Designing a minibinder against a phage gp6-like head-tail connector protein

The target, a phage gp6-like head-tail connector protein from an unclassified Microbacterium: MITLADLKAYLDIESTKDDPFIGACAATADALLGAYVGDAVVPEVILERAALEVGAELFIRRATRGANAGQIGTLEGPTFRTARDPLTGVYAMLAPFVGPGVA

The starting binder, 86 residues long: SEEEELLERLLEFAEEVLEILEEVPDEEELEELIEELMREYGVSEVEVWWDKGGEPYVEVYSKDSDGSQWFLSHGPSFEPFFGAAQ

The predicted pose of the binder on its target:
């Protein structure tokens, strides 16, 4: 539903150095939204916007973490953390279409 | 190749993490178990979340012998994504 190029344009990234990771972010966003939406009918423009938001969230999580490695890192090495669902920012956008919508 | 061996190792690790996330409800116990696995597999960073339906997902980061960072992203709804994270 979105491409590497779409997500790069959304993030305003021109460099190709992160293309494998940005592509994975786009593919993951498509997969997560596909699983959440299921058989529900969602306007394409809403799906594409949601995919851009989720893909961007996934990218920014890694970029922010890497940039502050010294602050995040521990003296012990491995870092385990729990995170909020990357779809958190788009559930409201999708709600009119995914739920039964009885009213 | 080193890339293929890293993929296999990270995939095995991710699958064990997903099992733990599904079976273990206590957050302190989760942290203990996953950190032990990270040391066993040589994994430097793990981030997990649950979606709205309660399904677990994992992102794994590790370095190869050249110091380049690689990631793996896995969950029940999609095939694992693996690649370089420079």
């Amino acid at each position: 539903m979105i491409t590497l190029a779409d997500l790069k344009a959304y993030l305003d990234i021109e460099s190709t150095k992160d293309d494998p990771f940005i592509g994975a972010c786009a593919a993951t966003a498509d997969a997560l939204l596909g699983a959440y939406v299921g058989d529900a009918v969602v306007p394409e423009v809403i799906l594409e916007r949601a995919a851009l938001e989720v893909g961007a969230e996934l990218f920014i999580r890694r970029a922010t973490r890497g940039a502050n490695a010294g602050q995040i890192g521990t003296l012990e090495g491995p870092t385990f953390r729990t995170a909020r669902d990357p779809l958190t920012g788009v559930y409201a956008m999708l709600a009119p279409f995914v739920g039964p919508g009885v009213a | 190749s080193e890339e293929e061996e890293l993929l296999e190792r990270l995939l095995e690790f991710a699958e064990e993490v997903l099992e733990i996330l599904e079976e273990v409800p206590d957050e302190e116990e989760l942290e203990e178990l996953i950190e032990e696995l990270m040391r066993e597999y040589g994994v430097s960073e793990v981030e997990v979340w649950w979606d709205k339906g309660g399904e677990p997902y994992v992102e794994v980061y590790s370095k190869d012998s050249d110091g380049s960072q690689w990631f793996l992203s896995h969950g029940p709804s999609f095939e694992p994504f693996f690649g370089a994270a420079q």

The site combines a target strand, T79 to A83, with a helical surface that includes F21, A24, T28 and L32. The binder's first strand pairs with the target strand, its second helix covers target F80, and its later strands and a loop face the helical surface. All structures and outcomes here come from prediction, not measurement, and real binding may differ. Each mutant carries changes to the template, meaning the best binder so far, and is compared with it.

1. What do M38W, in the second helix, and Y61F, in the second strand, do to the starting binder? Predicted affinity is about the same, so neither is kept. W38 covers target P78, T79 and F80 just as methionine does. F61, lacking tyrosine's hydroxyl, stays against target R62 and also reaches target F21 and R65, with no net benefit.

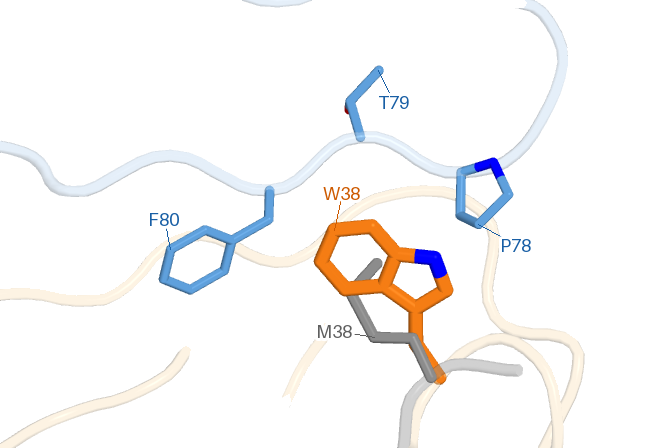
M38W beside target P78, T79 and F80, with the old side chain in gray, the new one in orange and target residues in blue. In every panel, a dashed line is a polar contact in that particular model; the text counts only contacts that most of the models share.

2. What if Y61F is paired with S73F, in the third strand? The mutant is predicted to bind far better and becomes the template. Serine 73 only grazes target T28, whereas phenylalanine lies against target F21, A24 and T28. F61 also meets target F21, and binder W49 gains target L58. The ring at 73 probably fills a vacant nonpolar patch, though neither change is tested alone.

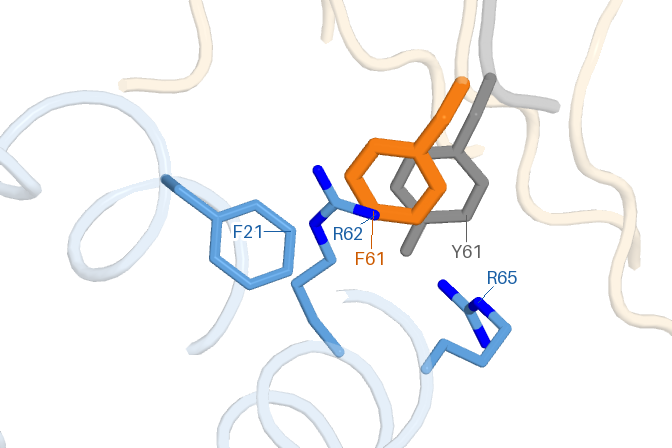
Y61F with target F21, R62 and R65.

3. How does a mutant with E31G, E47M and F81Y fare? By the model, it is about as likely to bind, and the template stays. Glycine in the second helix nearly lets go of target F80. M47, in the first strand, trades salt bridges with target R61 and R65 for nonpolar contact with them. Y81, in the fourth strand, keeps target A27 and T28 and adds A24. Gains and losses may cancel.

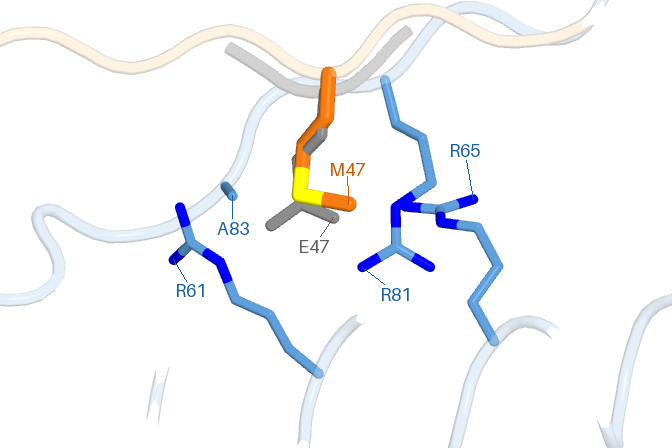
E47M with target R61, R65, R81 and A83.

4. What follows from E35L, S44N and E59S together? Predicted affinity is higher, and all three enter the template. In the second helix, L35 rests on target P78 and F80, which glutamate hardly reaches. N44 keeps serine's backbone hydrogen bonding to target T79, while S59, in the second strand, gives up a salt bridge with target R65. Leucine's better match to a nonpolar surface is a plausible cause, but it is not isolated.

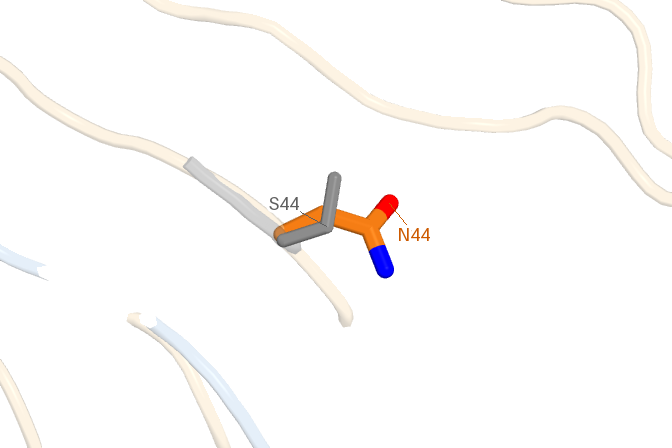
S44N, with no target residue near enough to be drawn.

5. What is the effect of L30A, E47M and F73V? The model makes this mutant far less likely to bind, and it is dropped. A30, in the second helix, loses leucine's contact with target F80. V73 touches target T28 instead of F21, A24 and C25. M47 loses the salt bridges but stays against target R61, R81 and A83. Since mutant 3 tolerates E47M, the two shortened hydrophobic side chains are the likelier culprits.

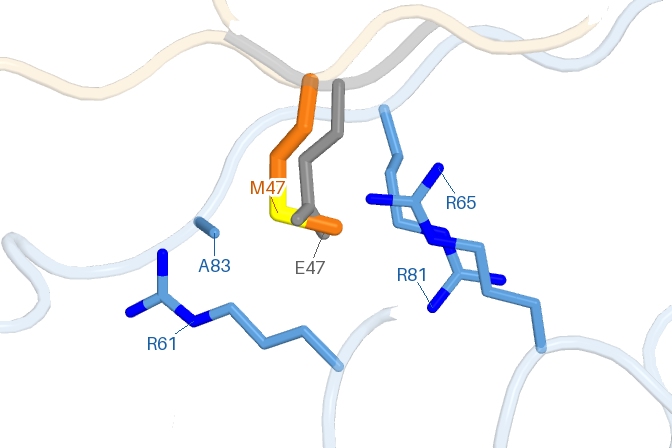
E47M and the nearby target residues R61, R65, R81 and A83.

6. Where do M38I, W49L and S77Q lead? Predicted affinity is far lower, and the template stands. The model cannot place this mutant reliably, so its contacts are unknown. In the template, M38 touches target P78 and T79, first-strand W49 spans target L58, D85 and P86, and loop residue S77 skirts target A31, L32 and A35. Leucine may be too small to replace tryptophan, but any of the changes could contribute.

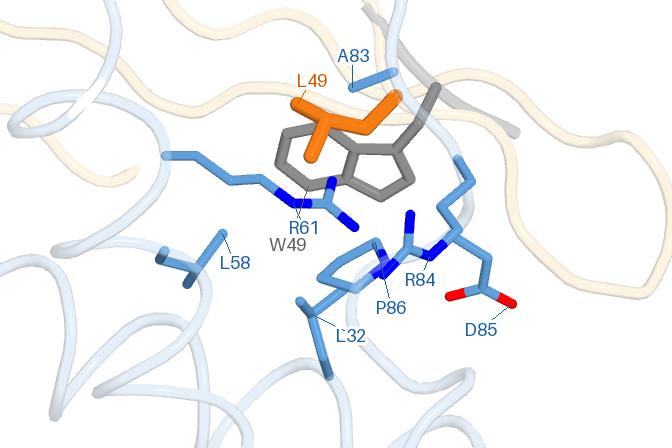
W49L with target residues including L58, D85 and P86.

7. What about E47I with the loop changes K52P and A85N? Predicted affinity holds roughly steady, and none is adopted here. I47 leans on target R61 and R81 without glutamate's salt bridges. P52 keeps contact with target Y91 but loses a backbone hydrogen bond to target D85. N85 adds hydrogen bonds to target D18 and the backbone of F21, where alanine has no lasting contact. Their separate effects cannot be read from this mutant.

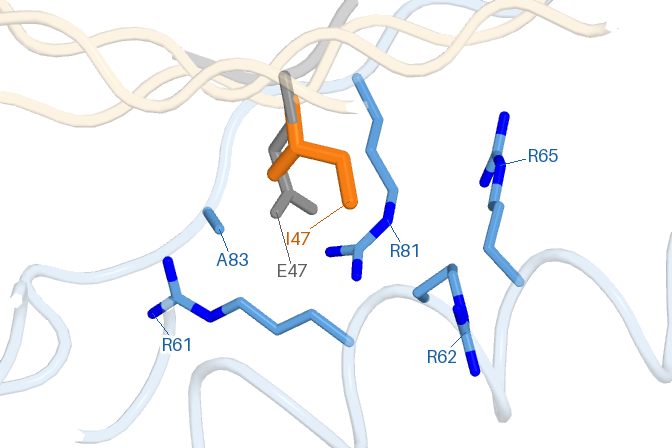
E47I with target R61, R62, R65, R81 and A83.

8. How do E47L, F73Y and S77D affect the template? The mutant is predicted to bind far worse and is set aside. L47 exchanges salt bridges for nonpolar contact along target R61 and R81 to A83. Y73 retains target F21 but shifts from A24 and C25 to T28, and D77 makes no steady contact. Binder W49 loses target L58. The added hydroxyl and charge may suit this largely nonpolar face poorly.

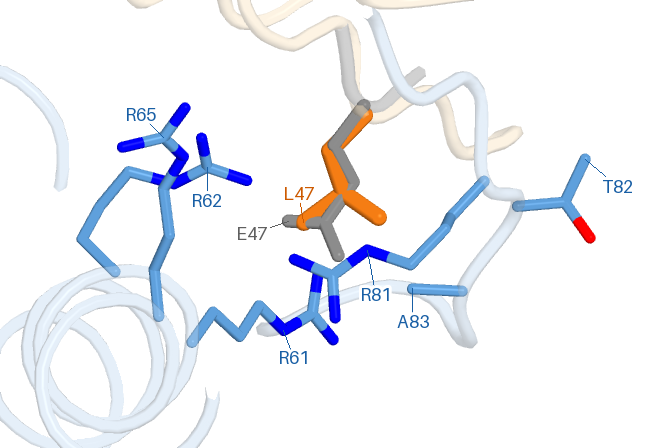
E47L with target R61, R62, R65 and R81 to A83.

9. What happens with L35M, Q69K and F78H? Predicted affinity is much lower, so the template is unchanged. M35 keeps target F80 but loses P78. In the third strand, K69 loses glutamine's faint contact with target R62, perhaps through charge repulsion. In the loop, H78 retains target A31 but not T28, and its smaller, more polar ring may cover that helix less well than phenylalanine.

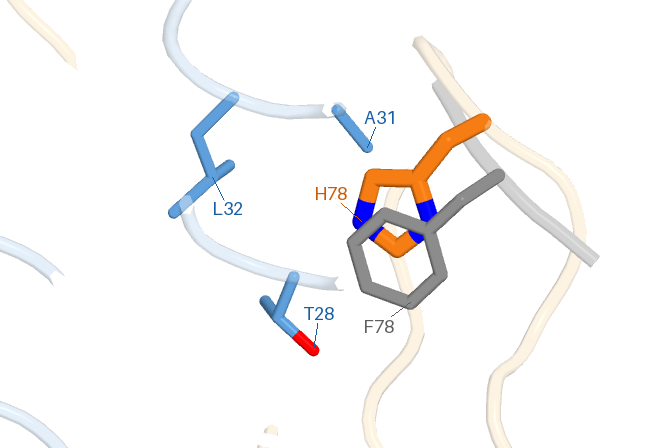
F78H with target T28, A31 and L32.

10. What comes of E27L, E47S and W49Y? By the model, the mutant is far less likely to bind, and it is discarded. No dependable complex emerges. In the template, second-helix E27 has no steady contact, but E47 pairs with target R61, R65 and R81, and W49 covers target L58, D85 and P86. Shrinking both strand residues may remove too much surface, although the contacts cannot confirm this.

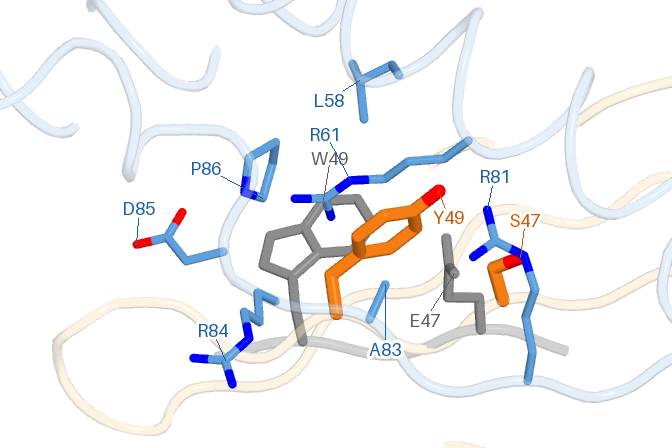
W49Y and E47S with target residues including L58, R61, R81, D85 and P86.

11. What do M38S and D51E do? Predicted affinity is far lower, and neither is retained. S38 keeps target P78 but loses T79, while E51, in the first strand, loses aspartate's slight contact with target D85. Binder K52 also leaves target D85 and Y91, and binder W49 leaves L58. Methionine and tryptophan both serve at 38, so serine may be too small or polar, but D51E could also be disturbing its neighbors.

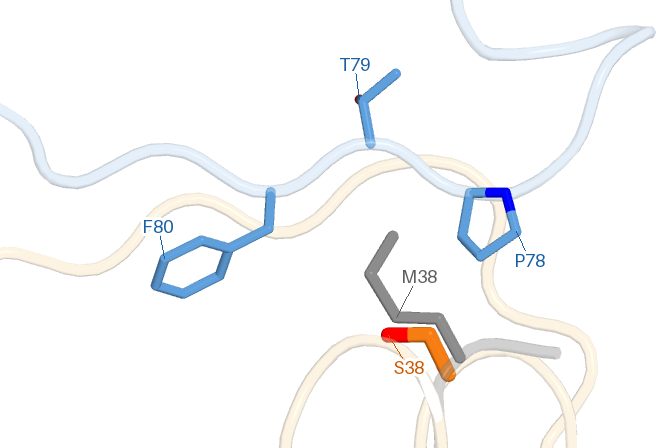
M38S with target P78, T79 and F80.

12. How does the binder respond to V46I, in the first strand, and F71I, in the third? It is predicted to bind much worse, and the template remains. I46 preserves valine's backbone bonds to target T79 and R81 and its contact with F80. I71 holds only target F21, losing P20 and A24, and binder F73 loses target C25. The contacts point toward the missing ring at 71, without clearing V46I.

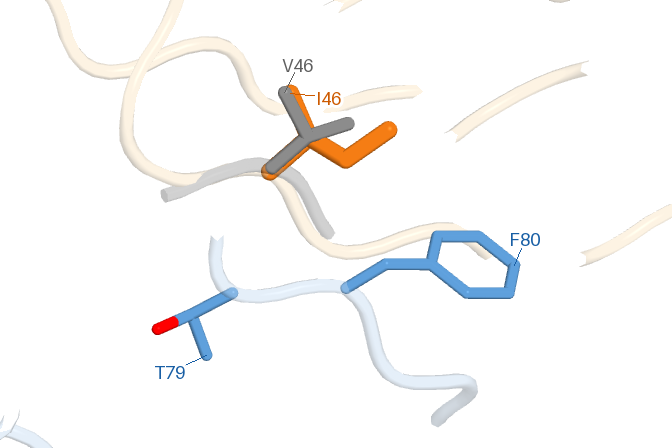
V46I with target T79 and F80.

13. What results from E31F, Y57R and F73L? The model rates binding as far less likely, and the mutant is dropped. F31 adds target T82 to its contact with F80. However, R57, in the second strand, loses tyrosine's contact with target L32, and L73 turns to L32, abandoning target F21, A24 and C25. Removing both rings from the helical surface probably outweighs the added contact.

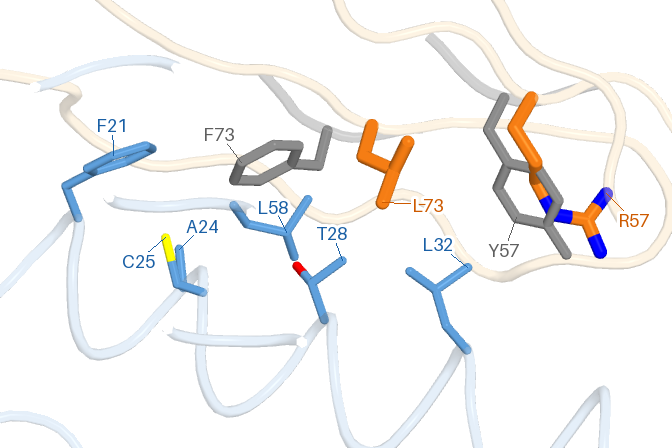
F73L and Y57R with target F21, A24, C25, T28, L32 and L58.

14. What does E47I do alone? Predicted affinity is higher, and this mutant becomes the template. Salt bridges with target R61, R65 and R81 give way to isoleucine resting against R61 and R81. Binder E45 also trades its salt bridges for contact with target R62 and A63, including a hydrogen bond to the A63 backbone. Isoleucine favors strands and may suit the arginines' nonpolar stems. In hindsight, K52P and A85N together seem to offset this gain in mutant 7.

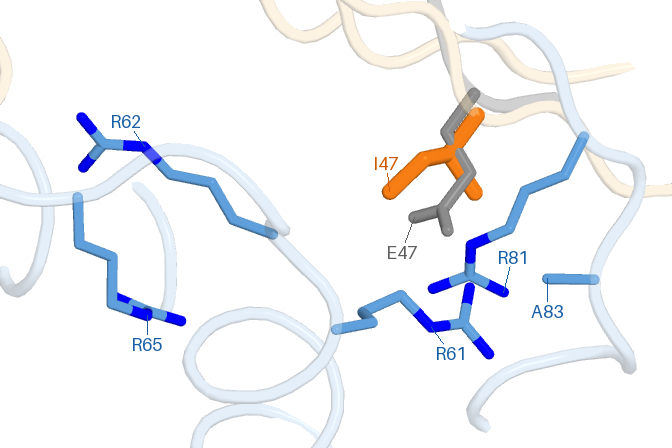
E47I among target R61, R62, R65, R81 and A83.

15. What does F78M do alone? The mutant is predicted to bind worse and is not kept. Methionine maintains contact with target T28 but loses A31, and binder E45 leaves target R62 and A63. As with histidine in mutant 9, only part of phenylalanine's footprint survives, suggesting that this spot prefers a broad nonpolar ring.

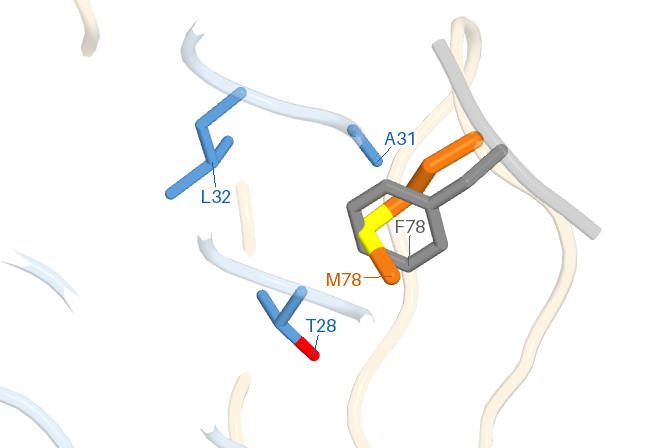
F78M with target T28, A31 and L32.

16. And F71N by itself? Predicted affinity is far lower, leaving the template in place. Asparagine touches target F21 but misses P20 and A24, just as isoleucine does in mutant 12. This single change shows that position 71 matters, probably because neither a small polar group nor a branched chain covers the patch as phenylalanine does.

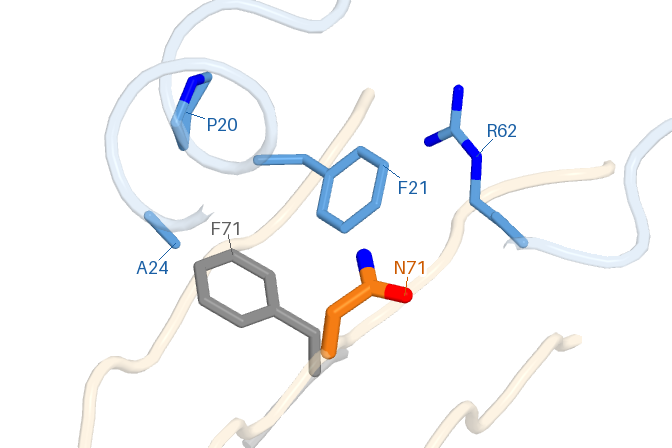
F71N with target P20, F21, A24 and R62.

17. What happens when Y57I, F71R and F81M are combined? The mutant is far less likely to bind, by the model, and is rejected. Its position on the target is too uncertain to give contacts. The replaced rings cover target L32 (from 57), P20, F21 and A24 (from 71), and A27 and T28 (from 81). Putting a charge at 71 is a likely liability, though the other changes may contribute.

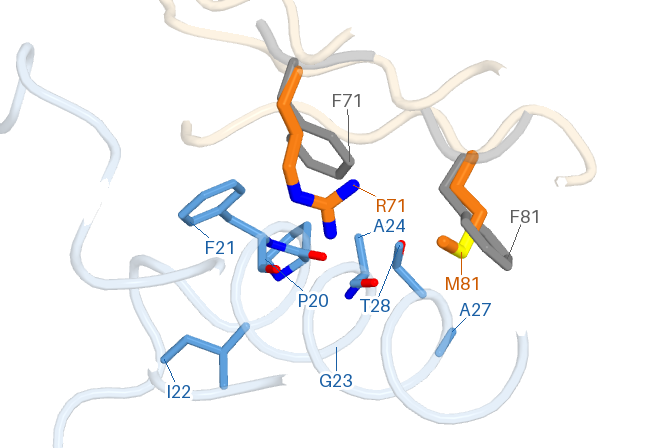
F71R and F81M, overlaid on the template's pose, with target residues including P20, F21, A24, A27 and T28.

18. How do E31Y, E45N and K52R compare with the template? Predicted affinity is lower, so they are not carried forward. Y31 still meets target F80, and R52 adds a hydrogen bond to target Y36. In the first strand, N45 bonds to target T79 and the R62 backbone, giving up glutamate's bonds to A63 and T64. Binder Q69 and Q86 lose contacts with target R62 and D18, respectively. The weakened hold on the target's R62 to T64 loop may explain the decline.

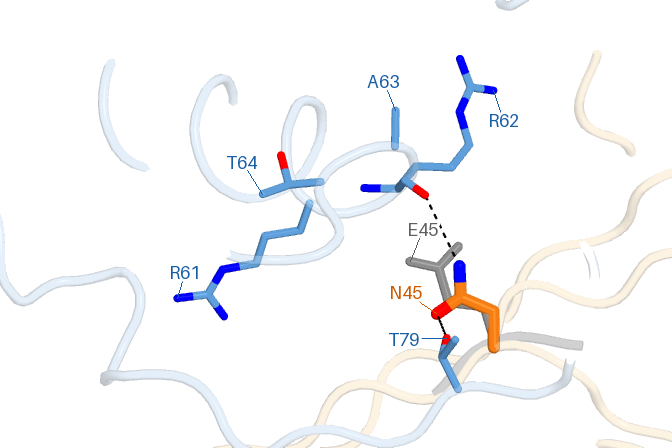
E45N with target R61 to T64 and T79.

The best design overall is mutant 14, which carries E35L, S44N, E47I, E59S, Y61F and S73F. It has a confidently modelled interface and is predicted to bind far better than the starting binder.

Its sequence: SEEEELLERLLEFAEEVLEILEEVPDEEELEELILELMREYGVNEVIVWWDKGGEPYVSVFSKDSDGSQWFLFHGPSFEPFFGAAQ

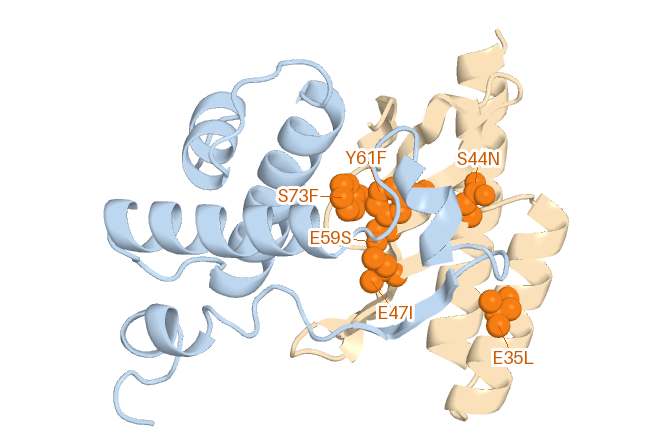
The whole final complex, with the target in pale blue, the binder in pale orange and side chains that differ from the start as orange spheres.

The predictions favor a binder that pairs backbones with the target strand, through positions 44, 46 and 48, and covers the surfaces on either side with nonpolar groups. Around target P78 and F80, these are binder L30, I34, L35 and M38. On the helical surface from target P20 to L32, they are aromatic: phenylalanine at binder 71 and 78, supported by single changes, and F73, Y57, F61 and F81, supported only by combined changes and contacts.

Near the target's arginines, the model prefers isoleucine to glutamate at binder 47, while E45 supplies hydrogen bonds to target A63 and T64. Tryptophan at 49 appears worth keeping, since its contact with target L58 disappears in several mutants with much lower predicted affinity. The predictions argue against shrinking the hydrophobic side chains, putting polar or charged groups in place of the rings, and assuming that an extra salt bridge or hydrogen bond will improve a design.